Target, a nitroreductase domain-containing protein: MDFITLAKSRYSVRNYSERQIEKDKLDKILEAAHIAPSARNKQSARIYVVQSTEGIEKLRSLTRCAYNAPTILMIGYEESEQYRNEMEEGILSGQQDASIVATHMMLEAAELGLGSVWVDGFPNTETAEAFHLPKSVKLVCLMPVGYAADDAKPAPMHEKYRPIEEMVKIL

Starting antibody Fv: VH: EVQLVESGAEVKKPGSSVKVSCKASGYTYTDNIMHWVRQAPGQGLEWMGGIDPEIEMTYYAQKFQGRVTITADESTSTAYMELSSLRSEDTAVYYCAREQWKGSRPETVWGQGTTVTVSS VL: QSALTQPASVSGSLGQSVTISCTGTSSNNGKLRNVSWYQQHPGKAPNLMIYEKKLASGVSNRFSGSKSGNTASLTISGLQAEDEADYYCSSEPSANKHVFGGGTKLTVL

In silico complex, binder last:
Amino acid sequence: MDFITLAKSRYSVRNYSERQIEKDKLDKILEAAHIAPSARNKQSARIYVVQSTEGIEKLRSLTRCAYNAPTILMIGYEESEQYRNEMEEGILSGQQDASIVATHMMLEAAELGLGSVWVDGFPNTETAEAFHLPKSVKLVCLMPVGYAADDAKPAPMHEKYRPIEEMVKIL
Amino acid sequence: EVQLVESGAEVKKPGSSVKVSCKASGYTYTDNIMHWVRQAPGQGLEWMGGIDPEIEMTYYAQKFQGRVTITADESTSTAYMELSSLRSEDTAVYYCAREQWKGSRPETVWGQGTTVTVSS
Amino acid sequence: QSALTQPASVSGSLGQSVTISCTGTSSNNGKLRNVSWYQQHPGKAPNLMIYEKKLASGVSNRFSGSKSGNTASLTISGLQAEDEADYYCSSEPSANKHVFGGGTKLTVL
């Protein structure tokens, strides 16, 4: 499958089967994260895999956007290890590094026949505290991942795109 | 703060349809679903379905599949529930409800309820 | 018919504690997930009390929720007269689809 075909076939899955993802598939998703680029190779991204019943229930109590997925990835960055742009104050790579990694994992999950969804709607600091993460780790997104339920379908908005000329200008 | 105001009470004949509106004020959220819940006289709560208006996804209880249509108009902050082929057992109060978060605390905002009476 | 079973009624005296149960099933349509508890006074809309173990905004910590196996419980301590109401559990057995229990009438003696 070519990359554009894969990217078009991926959609936000919001209803999952109870089937847990296999270890070899999880390992490939984590490998995609490990080899992802980062600003100046700082590798500031941090990934936490939540699969225990207790951890999943904790996330469900923090957000309604955990859905019924059997695995939830928490992706963030180590604040002290991010690239800081010395040419412009306030331009930091942490969220960028975490987002690159999360996108690699999302696409690898799709290549493996898994569904996922990128979740921004959660209390970032409270979630990090609830899992006792280091205070220097800032969470960026949650990513439920698993097999799509038999009746799962793309949202109607999935194929609605802004005209490309509104996103792209050739200079 | 969000407030939900439903349309007024209705009296309907068997076989007809009813469309209840639910207008939100103070509505600025994403990732919030508007639910429809009914309650027949002296009975319990019954979830009918819901809509996520931002992504235009609808969800229906199996019991109502094929008879209920839930829609939303983001420009007016109004959700709609239409129930067709009405029967006497559809006589109930129909609530809209919106789940949301205030910080890490959950809350649910409910409309005042719309009484629909189905009688010949 | 509801896949969640609640007792039809419970009673307790002022100042005591009561527990209301909500029992699901092992099937996909009755599993306890994202359990919520609602209070409803006569003639009024329901009000969210608890989502899982989190108190809803503005709700007293006299209310608490728990779950063990396939049974969820709402416990109300220090019963007050205004706690007399109908109580419903709900579950989200599959994502974005909900089911309510049959309701429990709480009488405060």

The site combined helical residues (R60, S61, L62, E126, P156, M157) with loop residues (R14, N15, E18, T63, R64, Y67, N68, P123, K153, P154, A155, K160), making a largely polar surface rich in basic side chains. Target residues carry no prefix, while H: and L: mark the antibody's heavy and light chains, each numbered sequentially. Every structure and every effect on binding described here came from computation rather than experiment. The starting design, the first incumbent, could not be placed reliably on the target.

## Candidate 1: H:E56→V / L:Y51→R

The H:E56→V / L:Y51→R variant was predicted to bind less avidly than the incumbent. It removed an acid from CDR-H2 and replaced a framework aromatic with a positive charge. That may have suited a basic site poorly, but neither design had a dependable pose against which to check the idea.

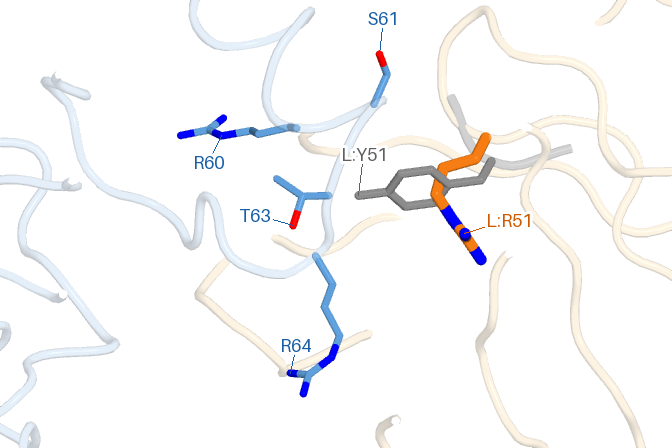
L:Y51→R near target R60, S61, T63 and R64, with the old side chain in gray, the new one in orange and target residues in blue. Here and below, any dashes link polar atoms that lie close in one sampled model; only those that persist from model to model count as bonds in the text.

## Candidate 2: H:I55→Y / L:K31→Y

With H:I55→Y / L:K31→Y in place, predicted binding fell. Tyrosines replaced a branched hydrophobic residue in CDR-H2 and a lysine in CDR-L1. The pose remained uncertain, so no contact could explain the loss, and the starting design stayed.

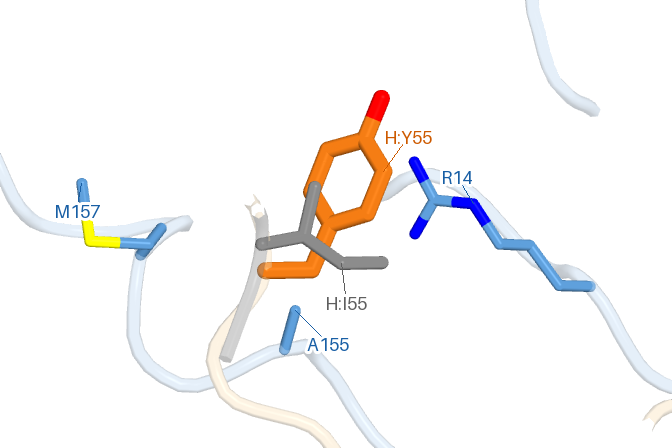
H:I55→Y with target R14, A155 and M157.

## Candidate 3: L:A95→P

Variant L:A95→P showed a large gain in computed affinity and became the incumbent. The antibody now had a credible pose, with the CDR-L3 proline resting against R14, N15, Y67 and N68. Proline restricts the backbone and offers a compact nonpolar ring, so it may have helped the loop settle against this patch.

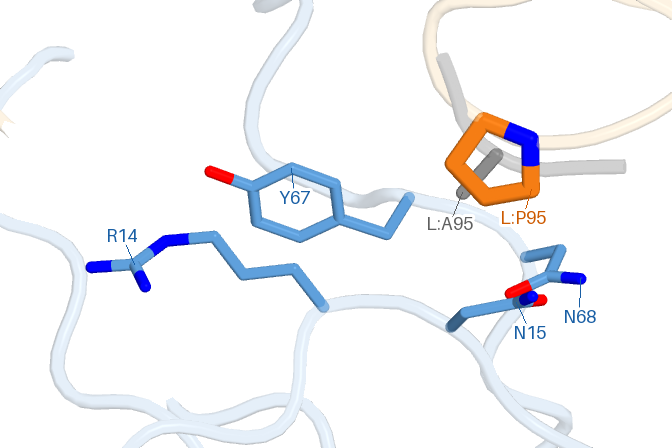
L:A95→P with target R14, N15, Y67 and N68.

## Candidate 4: H:Y29→S / H:T108→V

For H:Y29→S / H:T108→V, binding was expected to rise, and both changes were carried forward. Neither position, in CDR-H1 and CDR-H3 respectively, touched the target consistently before or after.

The contacts shifted elsewhere. R64 left H:E99, formed salt bridges with H:D31 and H:D52, and lay against H:I33, while H:M57 lost touch with P156. An indirect effect on loop shape seemed plausible, though neither change could be credited alone.

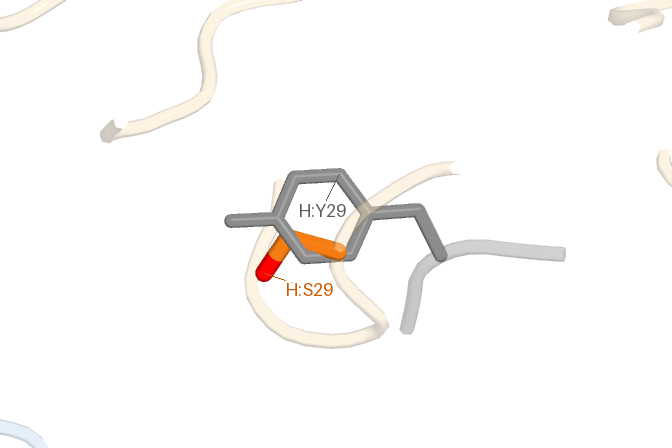
H:Y29→S with the old binder laid onto the new pose and no target residue near enough to draw.

## Candidate 5: H:W101→Q

The H:W101→Q variant was predicted to bind far less avidly than the incumbent. The CDR-H3 tryptophan had stretched across S61, L62, T63 and R64, whereas glutamine found no lasting contact. H:S104 also came away from L62. This lone change suggested that the broad indole ring supplied a surface that a flexible amide could not replace.

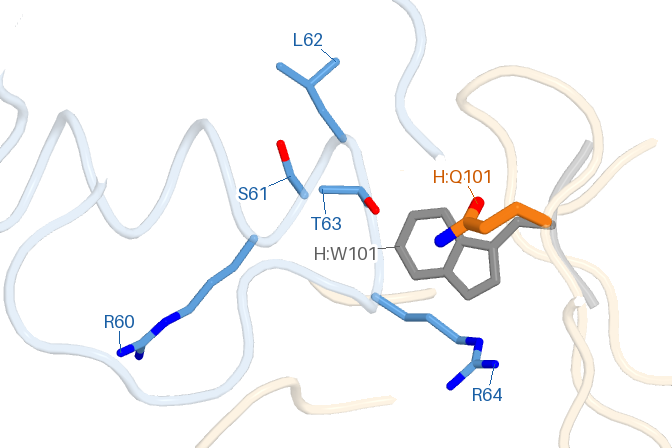
H:W101→Q beside the target stretch from R60 to R64.

## Candidate 6: H:E56→D / L:P95→A

With H:E56→D / L:P95→A in place, modelled binding fell. H:E56 had lain along P156 and M157 and formed a salt bridge with K160. Aspartate, equally charged but a methylene shorter, kept only P156.

The restored L:A95 still met N15, Y67 and N68, as the proline had. New salt bridges from L:K67 to target E57 and from L:K97 to D151 did not rescue the candidate. Lost reach at H:56 was a plausible cause, but the changes were not separated.

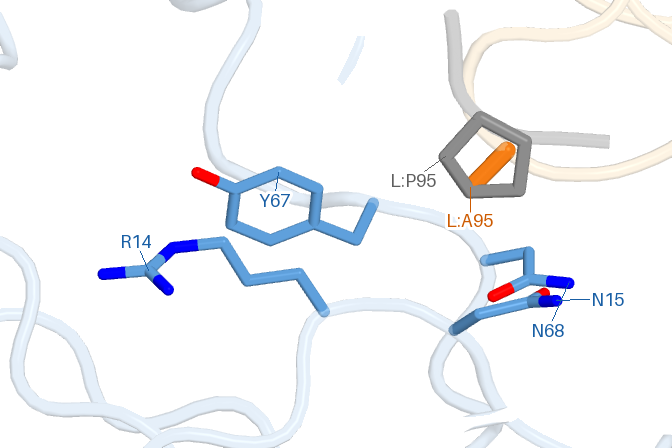
L:P95→A with target R14, N15, Y67 and N68.

## Candidate 7: H:N32→Y / L:P95→A

Variant H:N32→Y / L:P95→A showed essentially no change in computed affinity, so the incumbent stayed. In CDR-H1, tyrosine only grazed R64, as asparagine had, and L:A95 again kept the proline's partners. Elsewhere, H:M57 gained P156, L:N34 met R60 and L:K67 paired with target E57, while H:I55 lost A155. Either proline mattered less in this background or the tyrosine offset its removal.

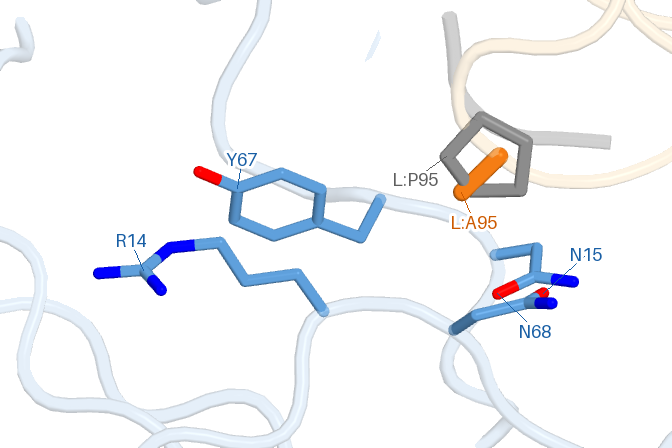
L:P95→A in this candidate, beside target R14, N15, Y67 and N68.

## Candidate 8: H:D31→E / H:W101→T

For H:D31→E / H:W101→T, binding was expected to fall. The longer acid in CDR-H1 lost the salt bridge to R64, and threonine merely brushed R64 where tryptophan had covered S61 through R64. That arginine also parted from H:I33 and H:D52 and paired with L:E92, while H:S104 lost its hydrogen bond to E126. The result fitted a need for the large ring, although the acid change may have contributed.

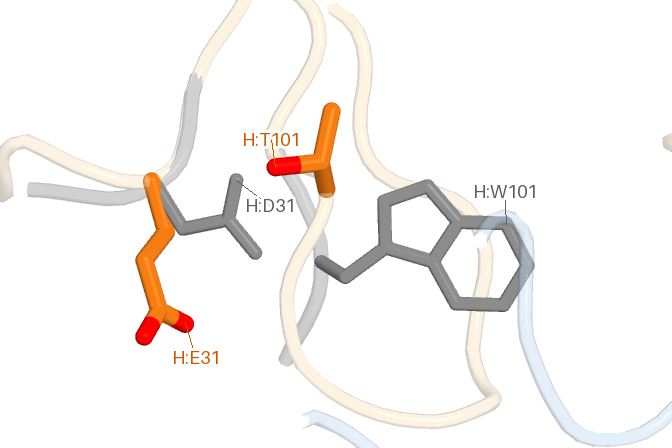
H:W101→T / H:D31→E with the old binder laid onto the new pose and no target residue near enough to draw.

## Candidate 9: H:I55→W / L:N96→Q

The H:I55→W / L:N96→Q variant was predicted to bind much less avidly than the incumbent. Tryptophan kept isoleucine's contacts with R14 and A155 and added M157. In CDR-L3, asparagine had skimmed R64, and glutamine skimmed both R64 and Y67.

Meanwhile H:E56 lost M157, R64 switched from H:D52 to H:E99, and S61 exchanged H:W101 for L:E52. H:M57 gained P156. The added bulk may have displaced better interactions than it created, though neither change was tested alone.

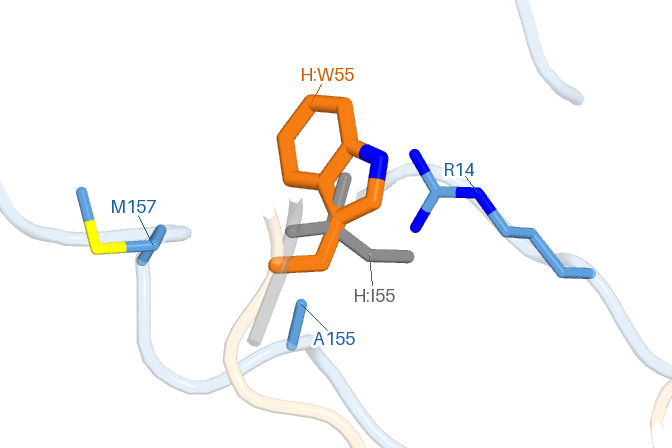
H:I55→W with target R14, A155 and M157.

## Candidate 10: H:E56→N / L:Y51→E

With H:E56→N / L:Y51→E in place, predicted binding fell sharply. The short, neutral asparagine retained P156 but gave up M157 and the K160 salt bridge. L:Y51 had made light contact with R60, whereas glutamate lay against R64 and paired with its charge.

R64 also engaged H:E99 and hydrogen-bonded with H:Q100, leaving H:I33 and H:D52, and H:W101 lost S61. The extra acid may have drawn R64 out of a better arrangement, compounding the loss at K160.

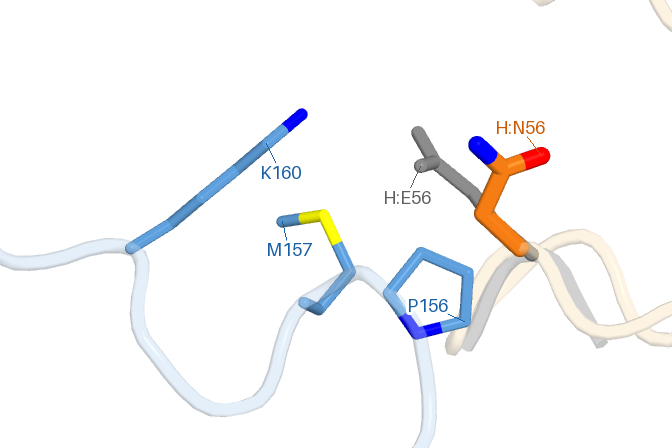
H:E56→N with target P156, M157 and K160.

## Candidate 11: H:D31→E / H:M57→L

Variant H:D31→E / H:M57→L showed a loss in computed affinity. Glutamate again failed to keep the salt bridge, making only glancing contact with R64 and G121. In CDR-H2, methionine had rested on A155, while branched leucine sat loosely by R14, A155 and P156. H:E56 also lost M157. Both changes were chemically conservative, which suggested that length or shape mattered at one position or both.

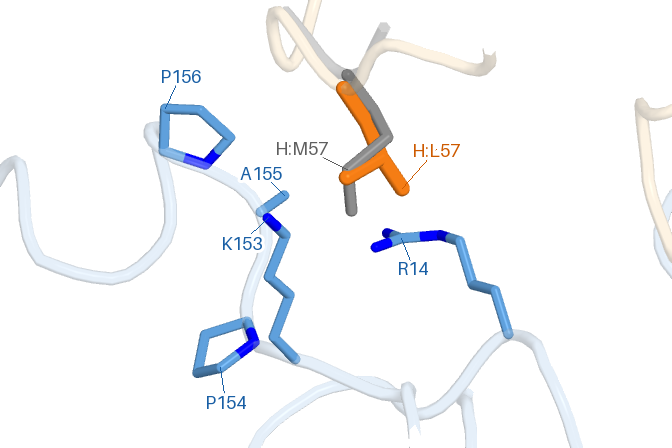
H:M57→L with target R14, K153, P154, A155 and P156.

## Candidate 12: H:E56→V / H:W101→D

For H:E56→V / H:W101→D, binding was expected to fall steeply. Valine could not pair with K160, lost M157 and scarcely reached P156. Aspartate kept only faint contact with L62, T63 and R64, so a negative charge near the arginine appeared to be no substitute for the ring. H:D52 also lost its bridge to R64, and H:S104 let go of L62 and E126.

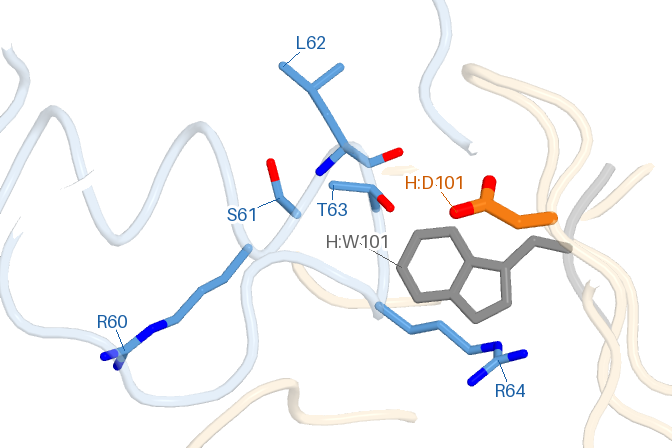
H:W101→D beside the target stretch from R60 to R64.

## Candidate 13: H:N32→Y / H:P106→K

The H:N32→Y / H:P106→K variant was predicted to bind more avidly than the incumbent and replaced it. H:32 remained at the fringe of R64, and H:106 in CDR-H3 had no stable target contact as either residue. H:M57 gained P156, while H:E56 lost M157. These contacts did not explain the improvement, though removing a proline could have let the loop adjust.

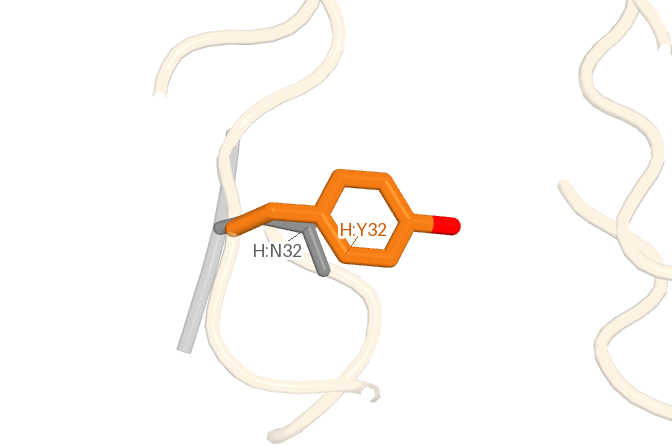
H:N32→Y, with no target residue near enough to draw.

## Candidate 14: H:S104→L

With H:S104→L in place, modelled binding dropped sharply. The CDR-H3 serine had nestled against L62 and hydrogen-bonded to E126. Leucine, larger and lacking a hydroxyl, only brushed L62, P123 and E126.

H:W101 also lost L62 and T63, and L:Y51 lost a hydrogen bond to the R60 backbone. Renewed contact between H:E56 and M157 and a salt bridge from L:K97 to D151 did not compensate. The position seemed to need a small polar side chain that left room for the tryptophan.

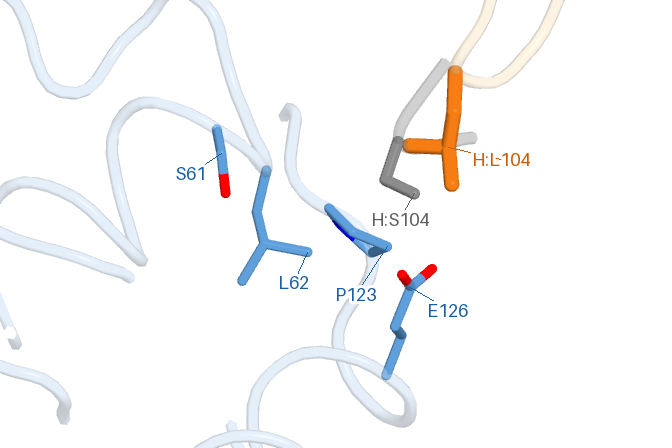
H:S104→L with target S61, L62, P123 and E126.

## The resulting design and what the predictions favored

Candidate 13 was the best overall: VH: EVQLVESGAEVKKPGSSVKVSCKASGYTSTDYIMHWVRQAPGQGLEWMGGIDPEIEMTYYAQKFQGRVTITADESTSTAYMELSSLRSEDTAVYYCAREQWKGSRKEVVWGQGTTVTVSS VL: QSALTQPASVSGSLGQSVTISCTGTSSNNGKLRNVSWYQQHPGKAPNLMIYEKKLASGVSNRFSGSKSGNTASLTISGLQAEDEADYYCSSEPSPNKHVFGGGTKLTVL

It carried H:Y29→S / H:N32→Y / H:P106→K / H:T108→V / L:A95→P and was predicted to bind far better than the start, with moderate confidence in the modelled interface.

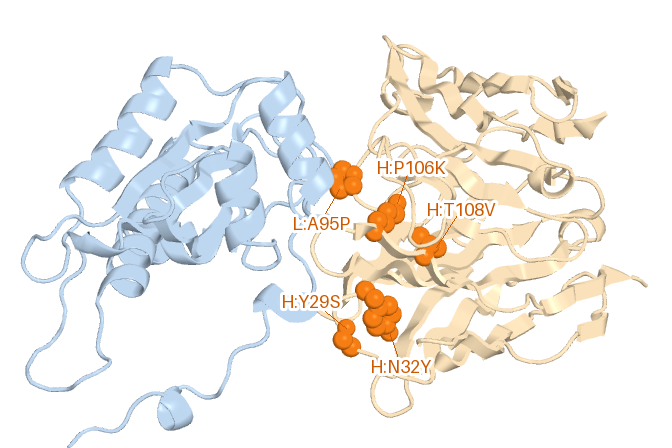
The whole final complex, with the target in pale blue, the binder in pale orange and side chains that differ from the start as orange spheres.

The predictions most clearly favored a broad aromatic at H:101, covering S61 through R64, and a small hydrogen-bonding residue at H:104, by L62 and E126. Proline at L:95, against N15, Y67 and N68, first brought a credible pose, although alanine later held the same contacts.

Paired changes gave less direct support for aspartates at H:31 and H:52 holding R64 alongside H:I33, a glutamate at H:56 long enough to reach K160, and isoleucine and methionine at H:55 and H:57 against R14 and A155 through M157. The final light chain also paired L:K31 and L:R33 with E18, though L:R33 sat near the like charge of R60. L:Y51 and L:K54 hydrogen-bonded to the backbones of R60 and S61, respectively.

The predictions disfavored shrinking H:W101 or putting hydrophobic bulk at H:104. They also went against candidates that shortened or neutralized H:E56, lengthened H:D31, placed an aromatic at H:55 or put a charge at L:51. New salt bridges did not make up for disturbing this arrangement, whereas changes at loop positions with little or no target contact could improve predicted binding.